The target is an HTH hxlR-type domain-containing protein from Methanobacteriaceae: MKDEVCPIFDVTNFFNRKWILCIMMDMFRGKNRFKEFKQSNPSLSNYILSQTLKDMEKKDLIKKVRIDHSIKYELTPKGLKANKMLYEMTLFSLSELECSKLNEKTKNALFKEYKKALCDDYNEK

The starting design is a helical minibinder of 87 residues: GPLTLNDVVEILEDLDQHRKARKLRRLLREGTDAEIAAFIRVLIRFFQGQFAAMMADTDNDPKINREEAAEVQQIIRGLRRLLRRYQ

In silico complex, binder last:
């Protein structure tokens, strides 16, 4: 019986909460406030979003920043390193999963948007 | 619509409460009414703890905390209604 850590189980356990990847994608697309995450994900309740953000802070993916009378969230250096993973996940979905069934014009528009938000150059500097 | 136990499974999964979600899923397949009622009581205590933590949380926007607390109270009320069906 193997006692070794499996990197794939490590990653899937780490991102086991459904909404973490969606919120990180929103952040790479420039969203950083609670109401923006709600607007991007209309089915996501205030309770679930708040608990997801707290979990992301505990995992050192994001940090809370207070500006005047509001709160913003910023990706940490650890959170920023997930960019390439998210990009490859979106490419797989567009080619192999439910999103592959979209018409070519729609898929090209999504690809262009995701490449802009999730390309290798995002993490430059 | 009114809260169902399948809705509660989804809420637990969204909260990263996979052990509780798995147990509730199993009980819905194979559990007795008494076993289901007992676990609903466990879930009520869990959400009561979540509510208390929200009311004590000073690090978040107070308006958002109130809205979260109201949602959790609705879950607790729904669970109490469901409990009556299994007692």
């Amino acid at each position: 019986m193997k006692d070794e850590v499996c990197p794939i189980f490590d990653v899937t356990n780490f991102f086991n909460r459904k909404w973490i990847l969606c919120i990180m994608m929103d952040m790479f697309r420039g969203k950083n406030r609670f109401k923006e995450f709600k607007q991007s994900n209309p089915s996501l309740s205030n309770y679930i979003l708040s608990q997801t953000l707290k979990d992301m802070e505990k995992k050192d993916l994001i940090k809370k920043v207070r500006i005047d009378h509001s709160i913003k969230y910023e990706l940490t250096p650890k959170g920023l390193k997930a960019n390439k993973m998210l990009y490859e996940m979106t490419l797989f979905s567009l080619s192999e999963l439910e999103c592959s069934k979209l018409n070519e014009k729609t898929k090209n528009a999504l690809f262009k948007e995701y490449k802009k938000a999730l390309c290798d150059d995002y993490n430059e500097k | 619509g009114p809260l169902t136990l399948n809705d509660v499974v989804e809420i637990l999964e969204d909260l990263d409460q996979h052990r509780k979600a798995r147990k509730l899923r199993r009980l819905l397949r194979e559990g007795t009414d008494a076993e289901i009622a007992a676990f609903i009581r466990v879930l009520i205590r869990f959400f009561q703890g979540q509510f208390a933590a929200m009311m004590a949380d000073t690090d978040n926007d107070p308006k958002i905390n109130r809205e979260e607390a109201a949602e959790v109270q609705q879950i607790i009320r729904g669970l109490r209604r469901l409990l009556r069906r299994y007692q």

The site centres on the target helix bearing Asn46, Tyr47, Ile48, Ser50, Gln51 and Lys54. The binder also reaches a target loop at Asn16 and Arg17, and a strand at Lys64 and Arg66.

All structures and outcomes here are computed rather than measured, and real binding may differ. Each candidate adds a mutation to the reference, the best design so far, and is compared with it.

## Candidate 1: D16G

The predicted interaction with the target benefits from D16G. Asp16, in a binder loop, sits close to the target's similarly charged Asp55. Gly16 only grazes target Asn16 and Arg17, while binder His18 gains a hydrogen bond to the Asn16 backbone. Relief of repulsion may help, as may glycine's backbone freedom. D16G enters the reference.

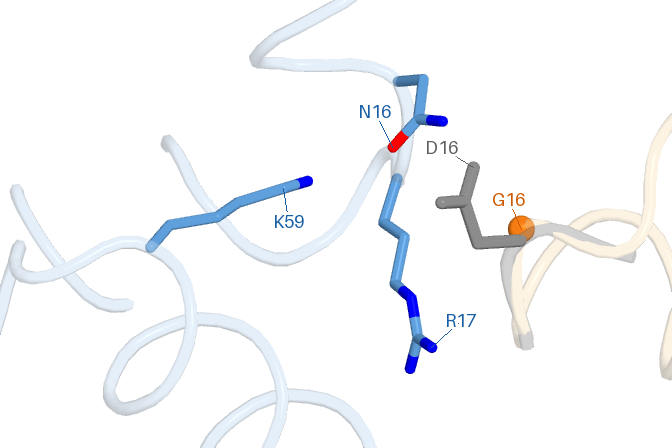
D16G near target Asn16, Arg17 and Lys59, with the old side chain gray, the new residue orange and the target blue. Only one of the repeated predictions is pictured each time, with dashes for its possible hydrogen bonds; only those that persist from model to model count as bonds in the text.

## Candidate 2: M54L

M54L, compared with the reference, is predicted to preserve affinity. In the binder's third helix, leucine rests against target Tyr47 as methionine does, apparently an adequate hydrophobic substitute, although binder Asp59 loses its backbone hydrogen bond to target Lys64. Met54 stays.

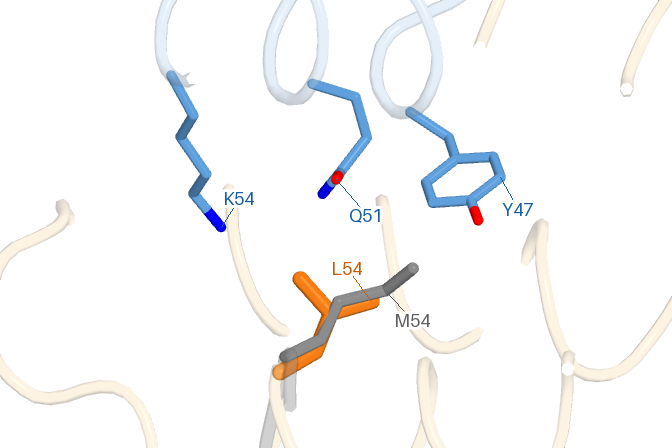
M54L beside target Tyr47, Gln51 and Lys54.

## Candidate 3: M55E

With M55E, modelled binding holds. Neither side chain at this third-helix position makes lasting contact with the target, which probably explains why the added charge matters little. The reference is unchanged.

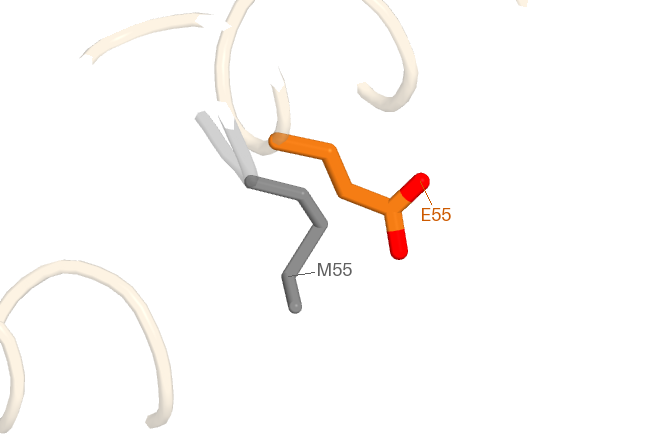
M55E, with no target residue near enough to draw.

## Candidate 4: E67L

E67L is expected to make the binder tighter than the reference. In the fourth helix, Glu67's hydrogen bond to target Asn46 gives way to leucine packing against the same residue. Binder Glu71 also trades a hydrogen bond to target Ser45 for one to Asn46. Either the packing or this rearrangement could supply the gain. E67L is carried forward.

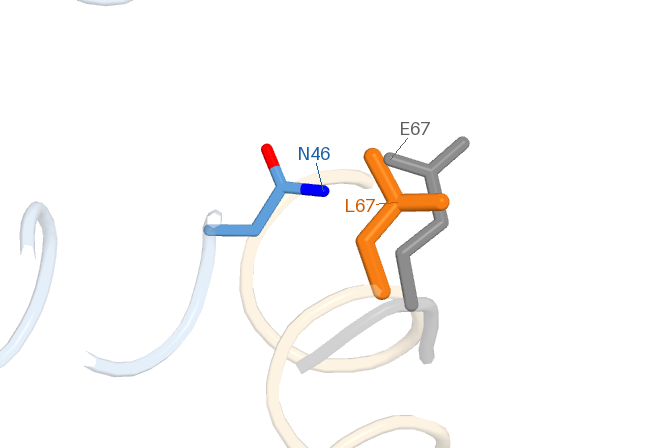
E67L beside target Asn46.

## Candidate 5: M54L

The computed interaction is essentially unaffected by M54L, now tried alongside Leu67. This time leucine gives up methionine's contact with target Tyr47 and only brushes Gln51 and Lys54, while binder Glu68 loses a hydrogen bond to target Gln51. These contacts seem dispensable, but with no gain, Met54 remains.

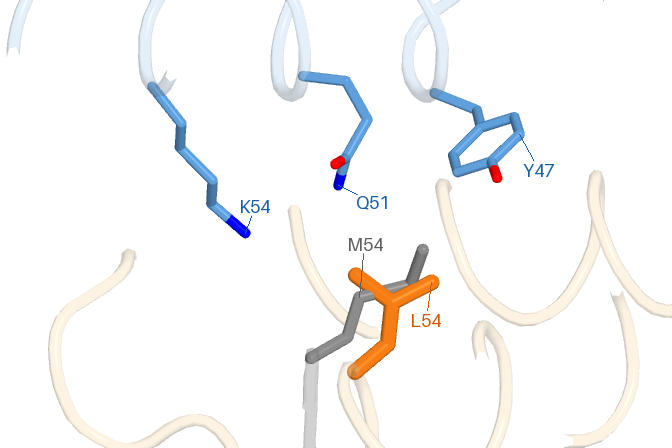
M54L with target Tyr47, Gln51 and Lys54.

## Candidate 6: E71H

E71H is predicted to reduce affinity sharply. Glu71, in the binder's fourth helix, lies against target Asn46 and Tyr47 and hydrogen-bonds to their backbone and to the Asn46 side chain. Histidine retains only packing against Tyr47. A carboxylate suits the exposed backbone NH groups at the start of a helix, and histidine probably cannot reproduce that fit. Glu71 stays.

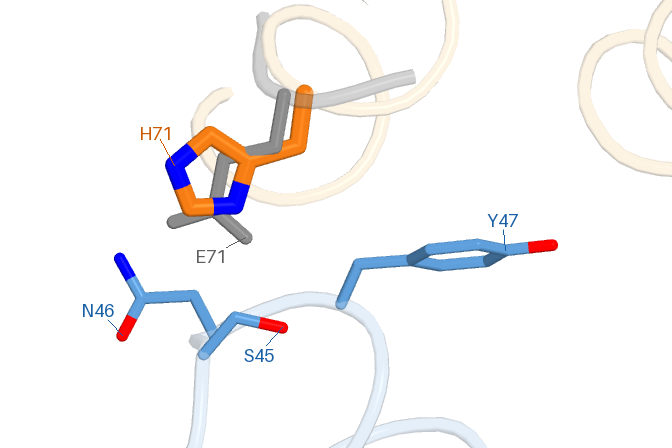
E71H beside target Ser45, Asn46 and Tyr47.

## Candidate 7: E68A

With E68A, modelled binding improves. In the reference, Glu68 of the fourth helix touches target Tyr47 and Ser50, hydrogen-bonds to Ser50 and Gln51, and forms a salt bridge with Lys54. Alanine simply nestles against target Asn46 and Tyr47.

Polar contacts must repay the cost of shedding water and immobilising a long side chain. Here a methyl group may fit more comfortably at less cost. E68A joins the reference.

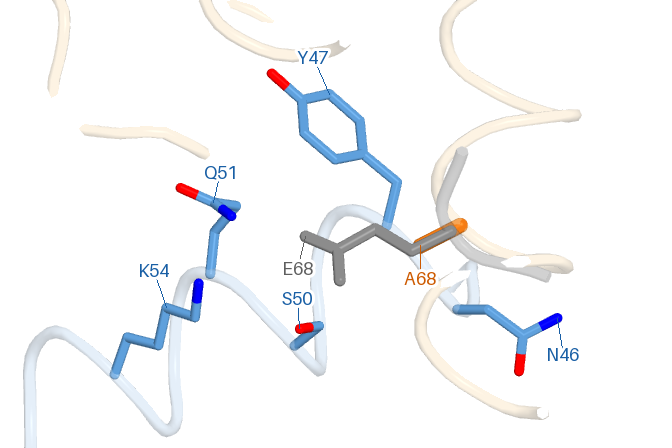
E68A among target Asn46, Tyr47, Ser50, Gln51 and Lys54.

## Candidate 8: E71M

E71M is expected to make a far looser binder. Methionine lies against target Ser45, Asn46 and Tyr47 but makes none of glutamate's hydrogen bonds, and binder Ala68 loses contact with Asn46. As with histidine, packing appears unable to replace bonds to the target backbone. The reference keeps Glu71.

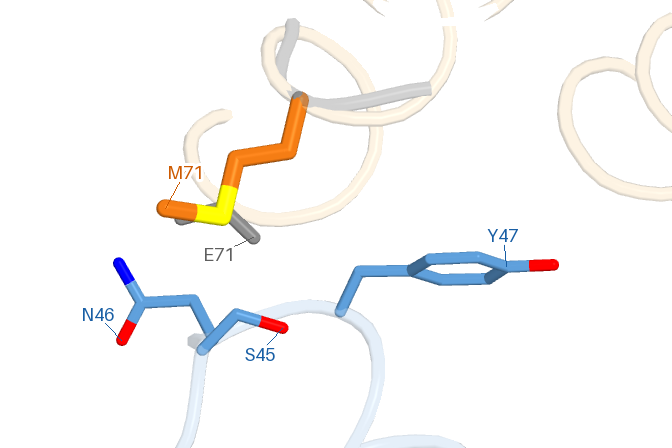
E71M beside target Ser45, Asn46 and Tyr47.

## Candidate 9: E10Q

The predicted interaction is about the same with E10Q. Neither glutamate nor glutamine at this first-helix position engages the target consistently, so the charge seems unimportant. The mutation is not kept.

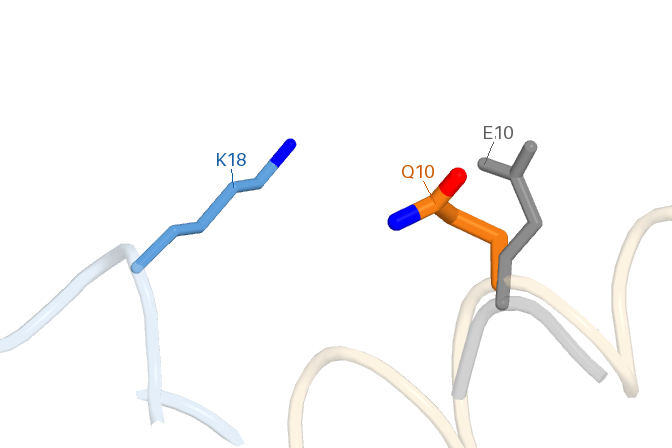
E10Q with target Lys18.

## Candidate 10: F47L

Relative to the reference, F47L is predicted to maintain affinity. Binder Phe47, in the third helix, leans on target Tyr47, and leucine does likewise. Hydrophobic contact appears sufficient without an aromatic ring. Phe47 stays.

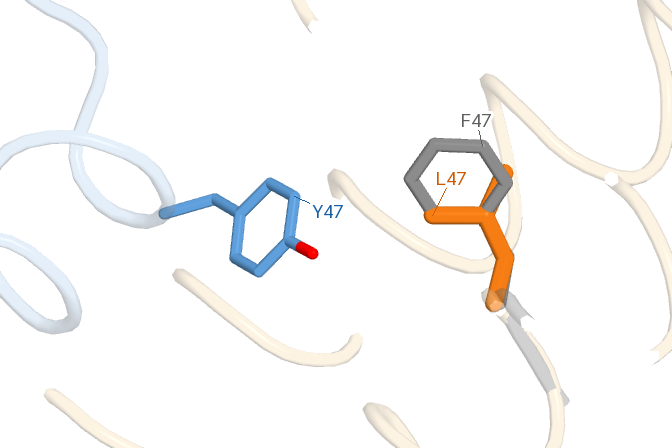
Binder mutation F47L beside target Tyr47.

## Candidate 11: A68M

With A68M, computed binding worsens. Methionine keeps alanine's contacts with target Asn46 and Tyr47 and adds Ser50, while binder Glu71 gains contact with target Ser45. Farther away, binder Asp59 and Asn60 lose their hydrogen bonds to target Lys64. Extra bulk may shift how the binder sits, consistent with alanine also outranking glutamate. Ala68 is retained.

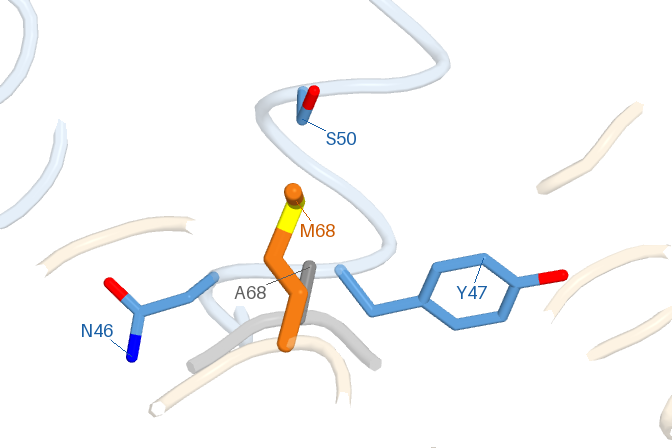
A68M beside target Asn46, Tyr47 and Ser50.

## Candidate 12: M54I

M54I is expected to leave the binder neither tighter nor looser. Isoleucine preserves methionine's contact with target Tyr47, though binder Ala68 no longer touches target Asn46. Together with the leucine results, this suggests that position 54 accepts several hydrophobic shapes. The reference stands.

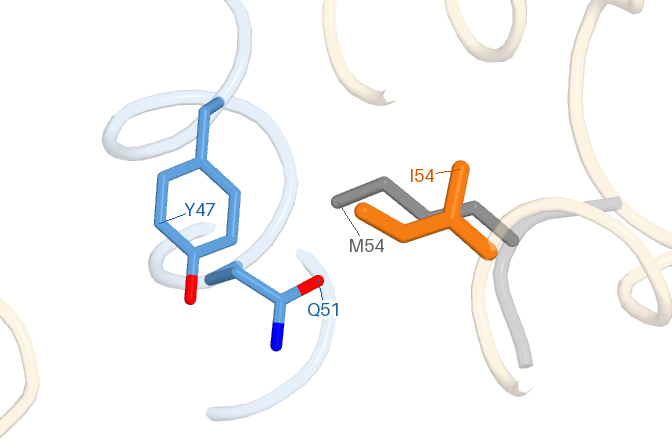
M54I beside target Tyr47 and Gln51.

## Candidate 13: G16Q

The modelled interaction suffers with G16Q. Where glycine makes scant contact, glutamine presses against target Asn16 and hydrogen-bonds to Asp55 and Lys59. Its neighbours rearrange: target Arg17 gains a backbone hydrogen bond with binder Glu13 and a salt bridge with binder Asp14, but loses its backbone bond with binder Leu15. Binder His18 switches from the backbone of target Asn16 to its side chain.

Since neutral glutamine and charged aspartate both trail glycine, charge is probably not the whole explanation; the loop may need glycine's small size or flexibility. Gly16 stays.

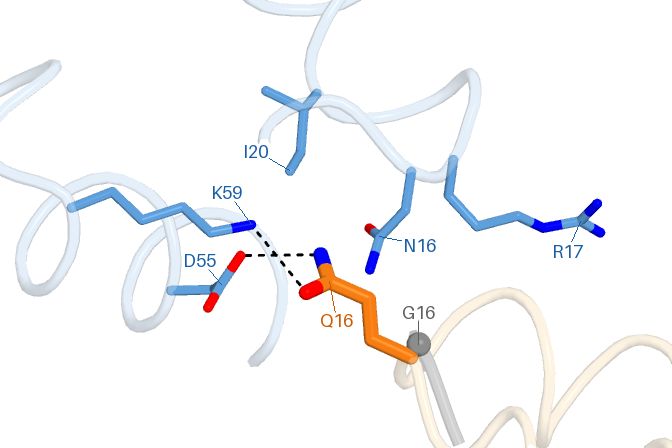
G16Q among target Asn16, Arg17, Ile20, Asp55 and Lys59.

## Candidate 14: L15Y

L15Y is predicted to lower affinity greatly. Leu15, ending the binder's first helix, fits against target Tyr47, Ile48 and Gln51. Tyrosine keeps the backbone hydrogen bond to target Arg17 but loses the Gln51 contact. Binder Phe47 and Ile75 also part from target Tyr47, although binder Gln50 gains packing there. The larger ring plausibly disrupts this hydrophobic cluster. Leu15 remains.

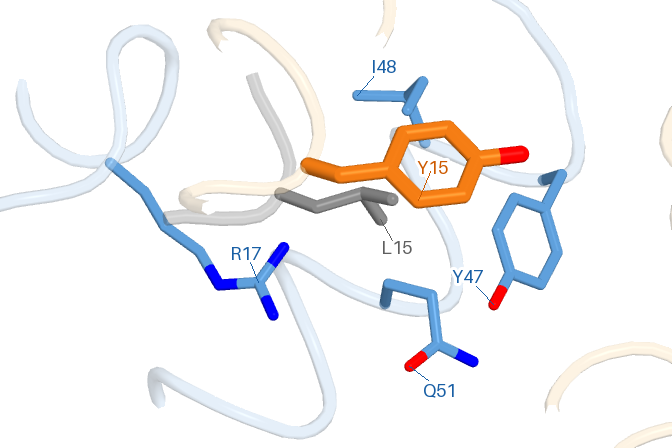
L15Y among target Arg17, Tyr47, Ile48 and Gln51.

## Candidate 15: L15M

With L15M, predicted binding weakens. Methionine retains the backbone bond to target Arg17 and the contact with Tyr47, but loses Ile48 and Gln51. Binder Gln50 again settles against target Tyr47. Leucine's compact, branched shape seems to fill this space better than either a linear chain or a ring, and it is kept.

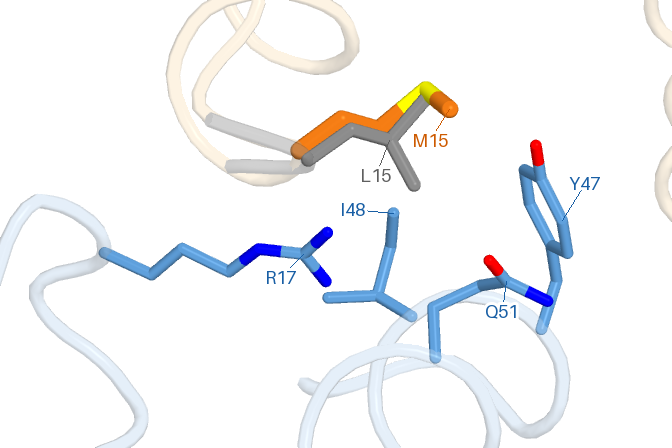
L15M among target Arg17, Tyr47, Ile48 and Gln51.

## Candidate 16: Q50L

Q50L is expected to give a looser binder than the reference. Gln50, in the third helix, hydrogen-bonds to target Tyr47; leucine's side chain cannot, and lies against target Gln51 instead. Tyr47 gains contact with binder Ile11 but loses binder Phe47. The missing hydrogen bond is a plausible cause. Gln50 stays.

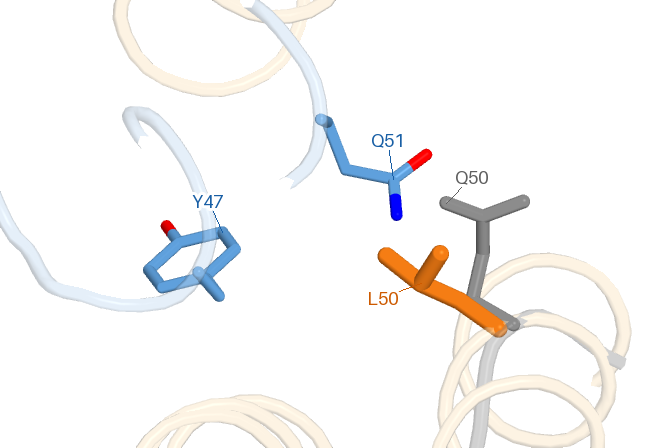
Q50L beside target Tyr47 and Gln51.

## Candidate 17: Q50H

The computed interaction is largely unaffected by Q50H. Histidine keeps the hydrogen bond to target Tyr47 and adds packing against Tyr47 and Gln51, while binder Asp57 loses its salt bridge to target Lys54. The contrast with leucine suggests that hydrogen bonding matters at position 50. The reference is unchanged.

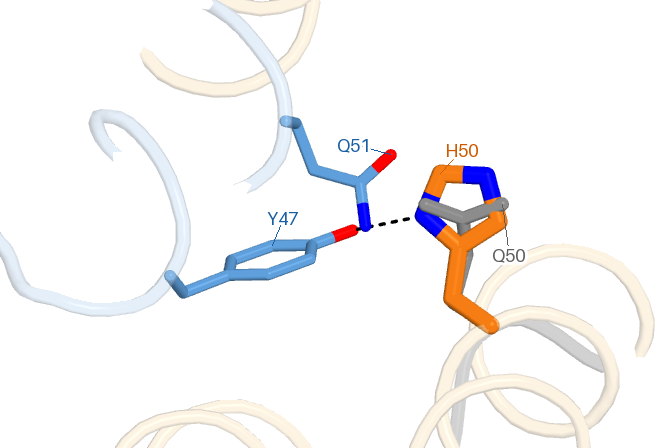
Q50H beside target Tyr47 and Gln51.

## The resulting design

The best design combines D16G, E67L and E68A. It has a confidently modelled interface and is predicted to bind far better than the start.

Its sequence is: GPLTLNDVVEILEDLGQHRKARKLRRLLREGTDAEIAAFIRVLIRFFQGQFAAMMADTDNDPKINRLAAAEVQQIIRGLRRLLRRYQ

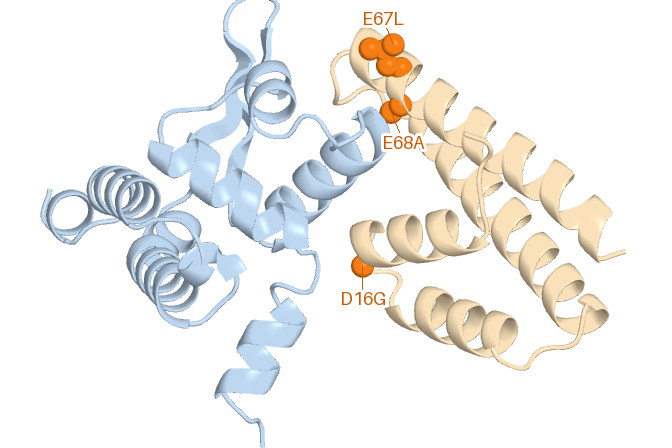
The final complex, with the target pale blue, the binder pale orange and the side chains that differ from the start as orange spheres.

## What this target wants

The predictions favor a binder that surrounds target Tyr47 with hydrophobic side chains while satisfying nearby polar groups. The most sensitive binder positions tested are 71, where glutamate bonds to the backbone of target Asn46 and Tyr47, and 15, where leucine fits against target Tyr47, Ile48 and Gln51. Around these, the binder does best with glycine at 16, leucine at 67, a small alanine at 68, and a hydrogen-bonding glutamine or histidine at 50.

Binder positions 47 and 54 tolerate the hydrophobic swaps tried, and the changes at 10 and 55 matter little. Binder Val72 and Ile75 against target Tyr47, Ile64 against target Phe34, and Asp59 paired with target Lys64 and Arg66 extend the interface, though their importance is untested.

The predictions disfavor trading the hydrogen bonds at 71 or 50 for packing, reshaping Leu15, or placing larger side chains at 16 or 68, even when these add contacts of their own.